# Side-chain replacements in a nanobody designed against a RelE/StbE family toxin

The target is an mRNA interferase toxin of the RelE/StbE family, from a type II toxin-antitoxin system of unclassified Candidatus Peregrinibacteria.

Target sequence: MYKIIYSENSVKDLRKIDKSIAQRIIKKILFFSEQKDIFKFSKPLKGFGNNKYRFRIGDYRVIFKVDGTGEVRILMILNIKHRKEIYNFSN

Starting nanobody (VHH) sequence: EVQLVESGGGLVQAGESLRLSCAASGSTSIIQSMGWYRQPPGKQREGVAAIVLWIEPLYAESVKGRFAISKANAKNTVYLQMNSLRPEDTAVYYCKVSVGISDYWGQGTQVTVSS

Here is the predicted structure of the unmutated complex.
Amino acid sequence: MYKIIYSENSVKDLRKIDKSIAQRIIKKILFFSEQKDIFKFSKPLKGFGNNKYRFRIGDYRVIFKVDGTGEVRILMILNIKHRKEIYNFSN
Amino acid sequence: EVQLVESGGGLVQAGESLRLSCAASGSTSIIQSMGWYRQPPGKQREGVAAIVLWIEPLYAESVKGRFAISKANAKNTVYLQMNSLRPEDTAVYYCKVSVGISDYWGQGTQVTVSS
């Protein structure tokens, strides 16, 4: 039930990822967005604010935030990084 | 505001091909997706094909293997190649472009497939 929006940084990240892997990541994000409890598949990120989360998709981590304005819910994809690239975001 | 220019519809016989195009202009934000919907006579509008960013196209089951969507990124233009057309493909075809939270729709182009 979420409209997915890919940020400029997430688009740059996707361009660096092998095409077949990027396709799998996009399909998995779509699957998560259709679930009743999107947070079942995610963990919050510690740091500045409590509005950022991550999905795990294989060796990749998808950093996102949710905008709850009105009836339209937005899943904003912020970054897509290999787990070795996000050392500071490990929990 | 985003403006859409659609072209390529018409009347053809079953088994023939058509190519639709939709050019998007005026966007200041990343185009999230581009695609095609159709409204058959007396029916609700249904999805046909879409491209999210530059990544693998999505297709309705009824058109897989017959239709191909492609995108010319430098022109922000999406194409729908429609092969092996059938009478049930008769519909008004609409381009849809998503930019941020906004969806933009073309005016529609008629495709008529006679047997």
């Amino acid at each position: 039930m979420y409209k997915i929006i890919y940020s400029e940084n997430s688009v740059k990240d996707l361009r660096k990822i092998d095409k077949s892997i990027a396709q799998r990541i996009i399909k998995k994000i779509l699957f998560f967005s259709e679930q009743k409890d999107i947070f079942k598949f995610s963990k919050p990120l510690k740091g500045f604010g409590n509005n950022k989360y991550r999905f795990r998709i294989g060796d990749y981590r998808v950093i996102f935030k949710v905008d709850g304005t009105g009836e339209v819910r937005i899943l904003m994809i912020l970054n897509i990084k290999h787990r070795k690239e996000i050392y500071n975001f490990s929990n | 505001e985003v403006q859409l220019v659609e072209s390529g519809g018409g009347l053809v016989q079953a088994g023939e091909s058509l190519r639709l195009s939709c050019a998007a202009s005026g966007s200041t934000s990343i185009i999230q997706s581009m695609g095609w919907y159709r409204q058959p006579p007396g029916k609700q509008r249904e999805g046909v094909a879409a491209i999210v960013l530059w990544i693998e196209p999505l297709y309705a089951e009824s058109v897989k293997g017959r239709f191909a969507i492609s995108k010319a990124n430098a022109k922000n233009t999406v194409y729908l190649q429609m092969n092996s057309l059938r009478p049930e493909d008769t519909a008004v075809y609409y381009c849809k472009v998503s930019v941020g939270i906004s969806d933009y729709w073309g005016q529609g182009t008629q495709v008529t497939v006679s047997s």

The target site combines strand residues, including Lys3, Ile5, Tyr6 and Ile74, with a helical surface that includes Glu8, Val11, Leu14, Arg15, Gln23, Ile26 and Lys27. Numbering is sequential along each chain and follows no antibody scheme. All structures and binding outcomes are computed predictions, not measurements. Each mutant is built on and compared with the reference, the best design so far.

## 1. Binder positions 53 and 103

Owing to Leu53 to Gly and Asp103 to Val, the complex is predicted to weaken greatly. In the reference, Leu53 in CDR2 rests against target Tyr6 and Val11, and Asp103 in CDR3 forms a salt bridge with target Lys3. The mutant gives up both a hydrophobic side chain and a charge, cannot be placed reliably, and is discarded.

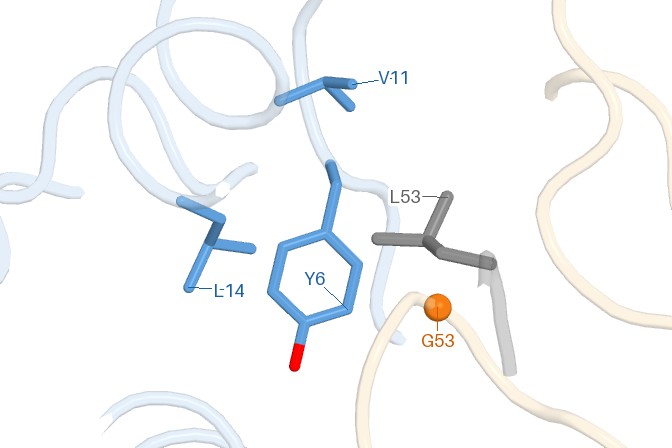
Leu53 to Gly overlaid on the reference pose, with the old side chain gray, the new residue orange, and target Tyr6, Val11 and Leu14 blue. Here and below, any dashes link polar atoms that lie close in one sampled model; the description keeps to bonds found in a majority of the models.

## 2. Binder positions 30, 99, 100 and 101

Ile30 to Phe, Val99 to Ile, Gly100 to Pro and Ile101 to Ser, applied together, yield a much tighter predicted binder, which becomes the reference. Target Lys3 gains a backbone hydrogen bond with binder Ile99, a hydrogen bond with Ser98 and packing from Asp103. Meanwhile, binder residue 101 leaves target Ile5 and Ile74, residue 30 leaves Glu8, and Gln32 leaves Ile5. Closer engagement of Lys3 may outweigh these losses, but no single replacement can be credited.

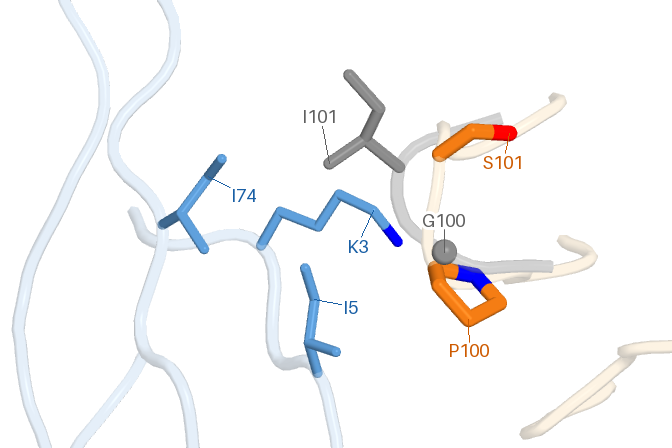
Ile101 to Ser and Gly100 to Pro, with target Lys3, Ile5 and Ile74.

## 3. Binder positions 52, 54, 100 and 101

Val52 to Thr, Trp54 to Phe, Pro100 to Leu and Ser101 to Gly amount to a large downgrade in predicted binding. Reference Val52 contacts target Tyr6 and Ile26, while Trp54 covers target Val11, Leu14 and Arg15. Added polarity and a smaller ring may erode this packing, although no dependable pose is available to check. The reference stands.

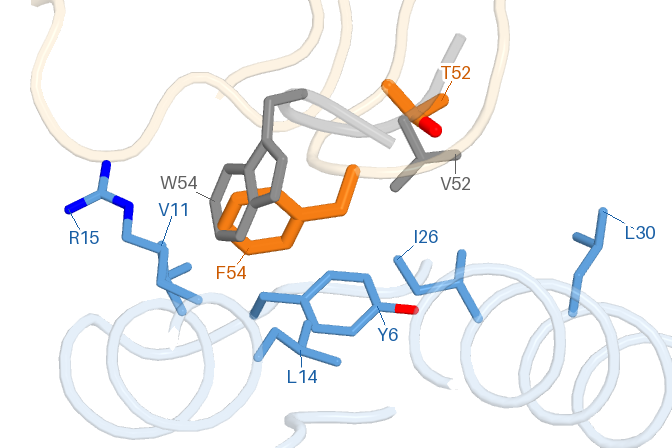
Trp54 to Phe and Val52 to Thr, with target Tyr6, Val11, Leu14, Arg15 and Ile26.

## 4. Binder positions 54, 55, 100 and 103

Predicted binding after Trp54 to Asn, Ile55 to Leu, Pro100 to Phe and Asp103 to Gln deteriorates sharply. The mutant lacks the indole that covers target Val11, Leu14 and Arg15, and the charge that pairs with target Lys3. Either loss could contribute, but its placement is uncertain, and it is set aside.

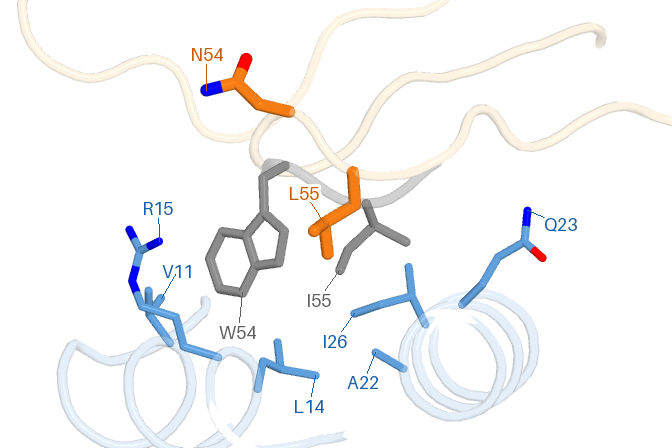
Ile55 to Leu and Trp54 to Asn on the reference pose, with target Val11, Leu14, Arg15, Gln23 and Ile26.

## 5. Binder positions 52, 54, 55 and 58

The binder is changed by Val52 to Met, Trp54 to Thr, Ile55 to Ser and Leu58 to Trp. What follows is severe predicted impairment, and none is kept. Reference Trp54 and Ile55 cover the helical surface, the latter at target Ala22, Gln23 and Ile26. Small hydroxyl side chains probably cover it poorly, though no reliable structure emerges.

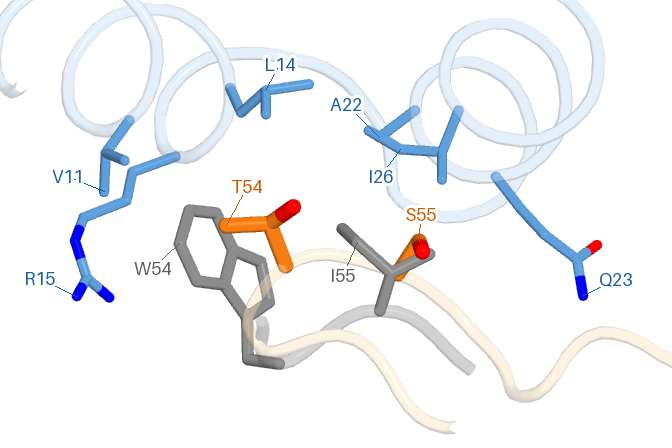
Trp54 to Thr and Ile55 to Ser on the reference pose, with target Val11, Leu14, Ala22 and Ile26.

## 6. Binder positions 56 and 100

Owing to Glu56 to Leu and Pro100 to Gly, the modelled complex strengthens, and both are carried forward. Glu56, paired with target Lys27 in the starting design, makes only a backbone hydrogen bond to target Gln23 in the reference. Leu56 lies against Gln23, Ile26 and Lys27, suggesting that their aliphatic portions suit a nonpolar partner. Residue 100 remains marginal. Elsewhere, binder Phe30, Gln32 and Ile55 gain contacts while Val52, Pro57 and Leu58 lose some, so the gain cannot be assigned to Leu56 alone.

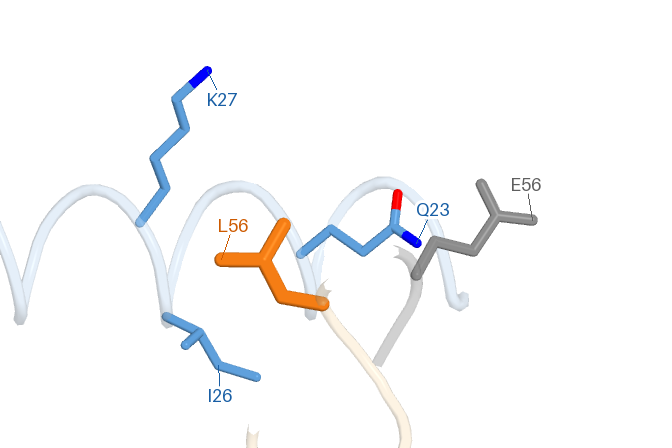
Glu56 to Leu, with target Gln23, Ile26 and Lys27.

## 7. Binder positions 55, 58, 100 and 101

Ile55 to Leu, Leu58 to Trp, Gly100 to Val and Ser101 to Tyr yield a much looser predicted binder, which is dropped. Binder residues 55, 56 and 58 lose their packing against target Leu14, Gln23 and Leu30, respectively. Val100 and Tyr101 both reach target Ile5, but this apparently fails to compensate.

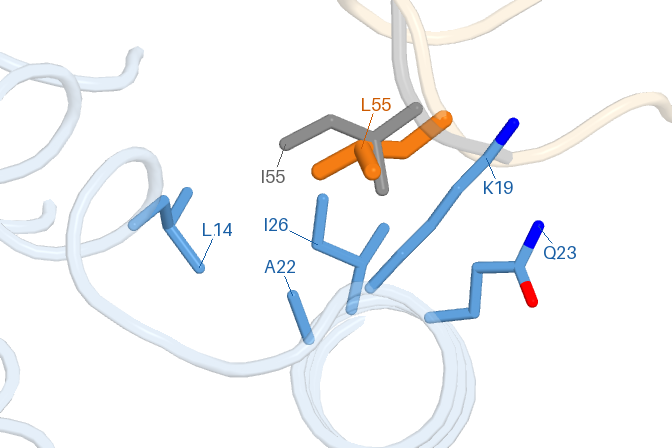
Ile55 to Leu, with target Leu14, Ala22, Gln23 and Ile26.

## 8. Binder position 30

Phe30 to Ile can be regarded as an upgrade to predicted binding, and this return to the starting CDR1 residue enters the reference. Both side chains contact target Glu8 and Val11, so the contacts do not explain the difference. The smaller, branched residue may simply fit more easily.

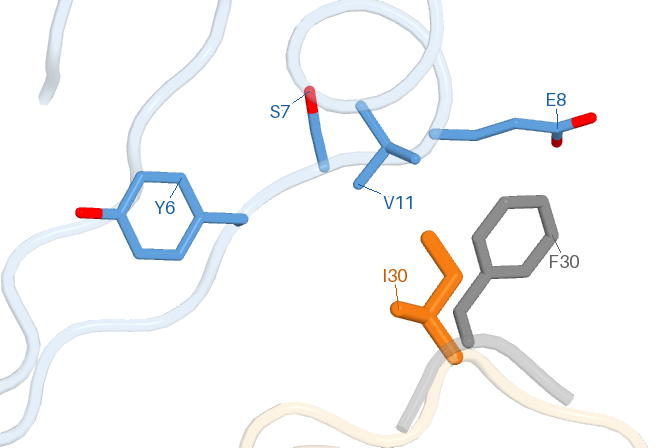
Phe30 to Ile, with target Tyr6, Ser7, Glu8 and Val11.

## 9. Binder positions 53, 56, 101 and 103

Computed binding after Leu53 to Tyr, Leu56 to Asp, Ser101 to Ala and Asp103 to Glu deteriorates greatly, leaving the reference unchanged. Tyr53 may crowd target Tyr6 and Val11, and Asp56 puts a charge where leucine meets target Ile26. Without a trustworthy pose, both explanations remain tentative.

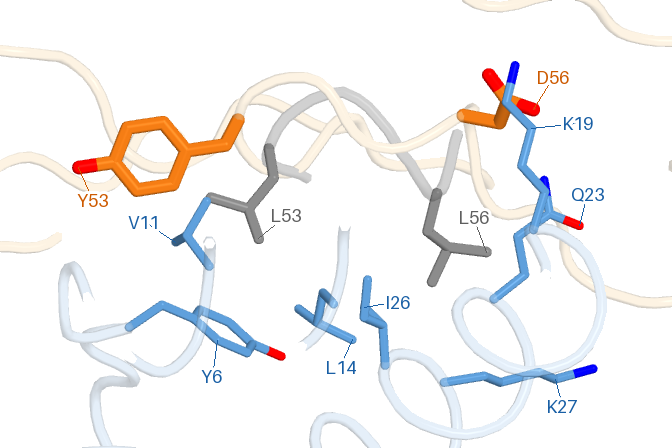
Leu53 to Tyr and Leu56 to Asp, with target Tyr6, Val11, Gln23, Ile26 and Lys27.

## 10. Binder positions 55 and 58

The binder receives Ile55 to Leu and Leu58 to Val. Essentially no net effect on binding is predicted, and the reference stays. Leu55 keeps target Ala22, Gln23 and Ile26 but loses Leu14, and the shorter Val58 only grazes target Leu30. Binder Leu53 and Leu56 also shed some packing. This tolerance suggests that Leu55 alone does not account for mutant 7.

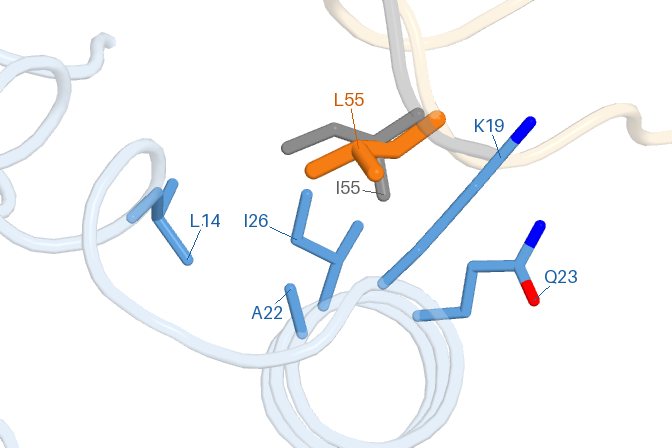
Ile55 to Leu, with target Leu14, Lys19, Ala22, Gln23 and Ile26.

## 11. Binder positions 53 and 101

Owing to Leu53 to Trp and Ser101 to Thr, the complex is expected to weaken greatly, and neither is retained. An indole may be too large for the space leucine fills beside target Tyr6 and Val11, whereas threonine could in principle keep the backbone hydrogen bond to target Lys3. The mutant's bound position is unresolved.

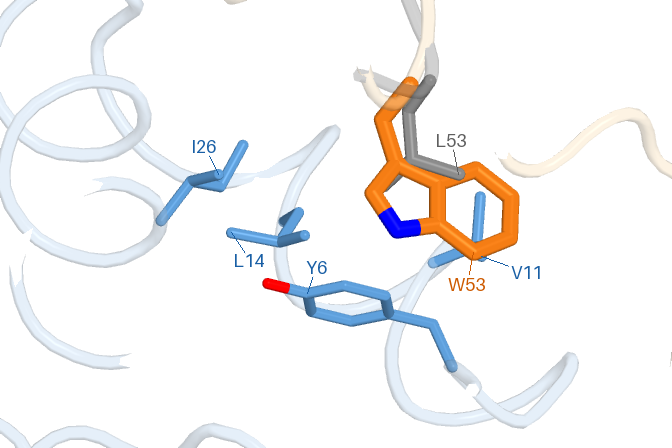
Leu53 to Trp, with target Tyr6, Val11, Leu14 and Ile26.

## 12. Binder positions 30, 32, 54 and 101

Ile30 to Lys, Gln32 to Tyr, Trp54 to Glu and Ser101 to Glu yield a far looser predicted binder, which is rejected. Lys30 and Glu54 form salt bridges with target Glu8 and Arg15, respectively. However, binder residues 30, 53 and 54 all lose target Val11, residue 54 also loses Leu14, and Tyr32 lacks glutamine's hydrogen bond to the target Tyr6 backbone. Charge pairs seem a poor exchange for these interactions.

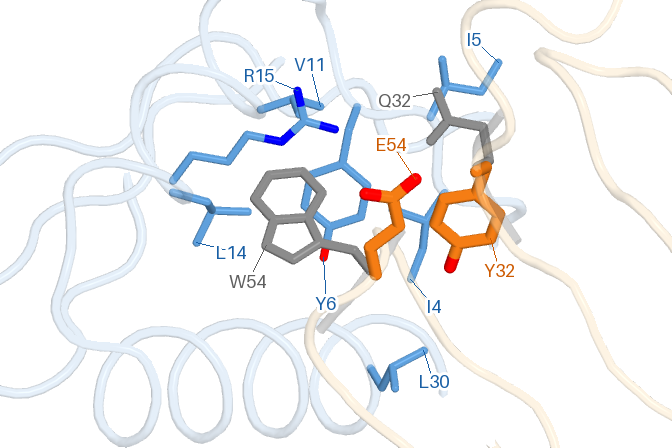
Gln32 to Tyr and Trp54 to Glu, with target Ile5, Tyr6, Val11, Leu14 and Arg15.

## 13. Binder position 103

Asp103 to Tyr is best viewed as neutral for predicted binding and is not adopted. The salt bridge with target Lys3 gives way to packing against the same lysine. A negative charge therefore appears dispensable here, at least when another contact takes its place.

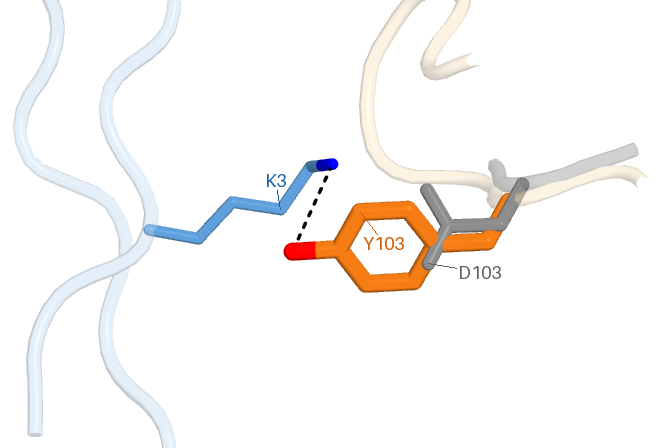
Asp103 to Tyr, with target Lys3.

## 14. Binder positions 32 and 101

Modelled binding after Gln32 to Tyr and Ser101 to Glu deteriorates steeply, so the reference holds. Tyr32 loses target Ile5 and the hydrogen bond to the Tyr6 backbone, while Glu101 adds packing against target Lys3, Ile5 and Ile74. Although unchanged, binder Leu53 and Trp54 lose target Val11, and Trp54 also loses Leu14. The bulky tyrosine may displace CDR2, but its effect is not separated from that of Glu101.

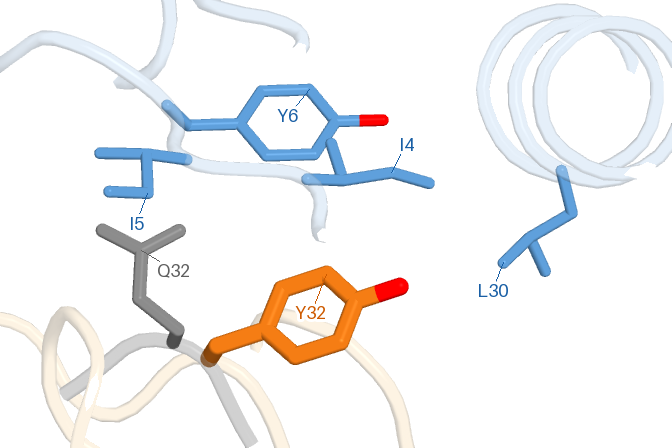
Gln32 to Tyr, with target Ile4, Ile5, Tyr6 and Leu30.

## 15. Binder position 101

The binder is changed by Ser101 to Thr. Predicted binding stays about level, and serine is kept. Thr101 preserves the backbone hydrogen bond to target Lys3 and adds contact with target Ile74, without evident benefit. This points to Trp53 as the likely liability in mutant 11.

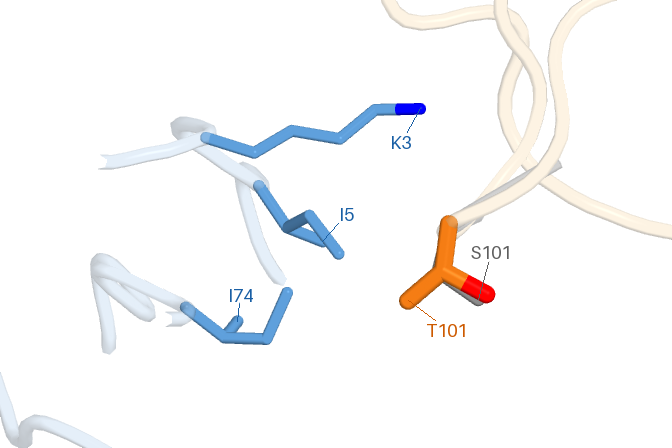
Ser101 to Thr, with target Lys3, Ile5 and Ile74.

## 16. Binder positions 32, 55, 100 and 102

Owing to Gln32 to Asn, Ile55 to Ser, Gly100 to Ala and Ser102 to Gly, the computed complex weakens greatly, and the mutant is discarded. Asn32 keeps the bond to target Tyr6 but loses Ile5, and Ser55 only brushes the helical surface. Binder Leu56 loses target Ile26 and Lys27, and Ser101 its bond to Lys3. New contacts from binder Leu53 and Trp54 suggest a shifted CDR2 that does not make up the deficit.

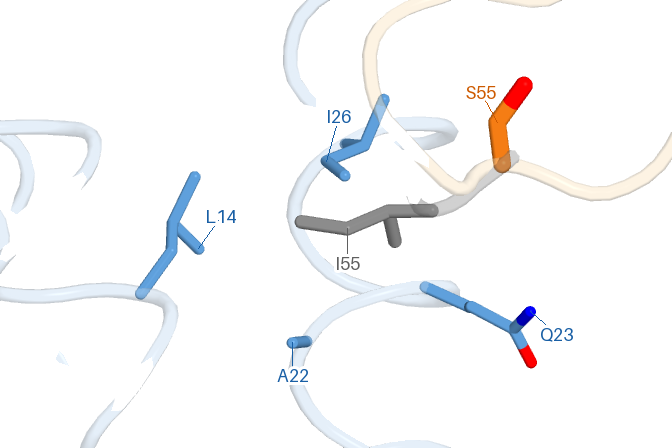
Ile55 to Ser, with target Leu14, Ala22, Gln23 and Ile26.

## 17. Binder positions 30, 55, 100 and 101

Ile30 to Arg, Ile55 to Gln, Gly100 to Val and Ser101 to Phe yield a much looser predicted binder, which is not kept. Polar side chains replace isoleucines that contact target Val11, Leu14 and Ile26, while CDR3 gains bulk near target Lys3. Either change could matter, but the pose is too uncertain to tell.

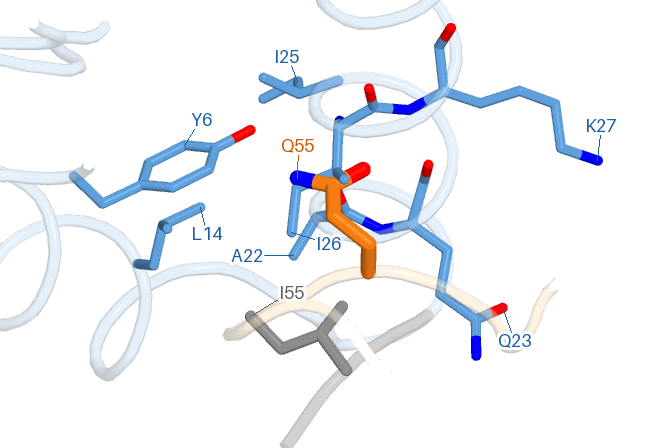
Ile55 to Gln on the reference pose, with target Leu14, Ala22, Gln23 and Ile26.

## Final design and target preferences

The best design is mutant 8, predicted to bind far better than the start and with a confidently modelled interface. Its net replacements are Glu56 to Leu, Val99 to Ile and Ile101 to Ser.

Final sequence: EVQLVESGGGLVQAGESLRLSCAASGSTSIIQSMGWYRQPPGKQREGVAAIVLWILPLYAESVKGRFAISKANAKNTVYLQMNSLRPEDTAVYYCKVSIGSSDYWGQGTQVTVSS

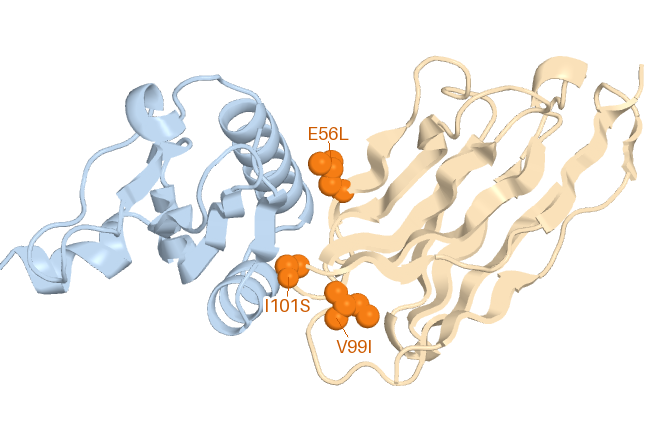
The final complex, with the target pale blue, the binder pale orange, and side chains that differ from the start as orange spheres.

The predictions favor a hydrophobic CDR2 against the target helices. Binder Leu53 meets target Tyr6 and Val11, the large ring of Trp54 spans Val11, Leu14 and Arg15, and aliphatic residues at 52, 55 and 56 surround Ile26. In CDR1, they favor Ile over Phe at 30, and Gln32, which reaches both target Ile5 and the Tyr6 backbone. In CDR3, they favor engaging target Lys3, with Ser or Thr at 101 and Asp or Tyr at 103.

The predictions argue against glycine or large aromatics at binder position 53, smaller residues at 54, polar residues at 55, and Tyr32 combined with Glu101. These cautions all come from combined replacements and are therefore inferences. Overall, preserving nonpolar packing on the helices appears more valuable than adding salt bridges or further contacts with target Ile5 and Ile74.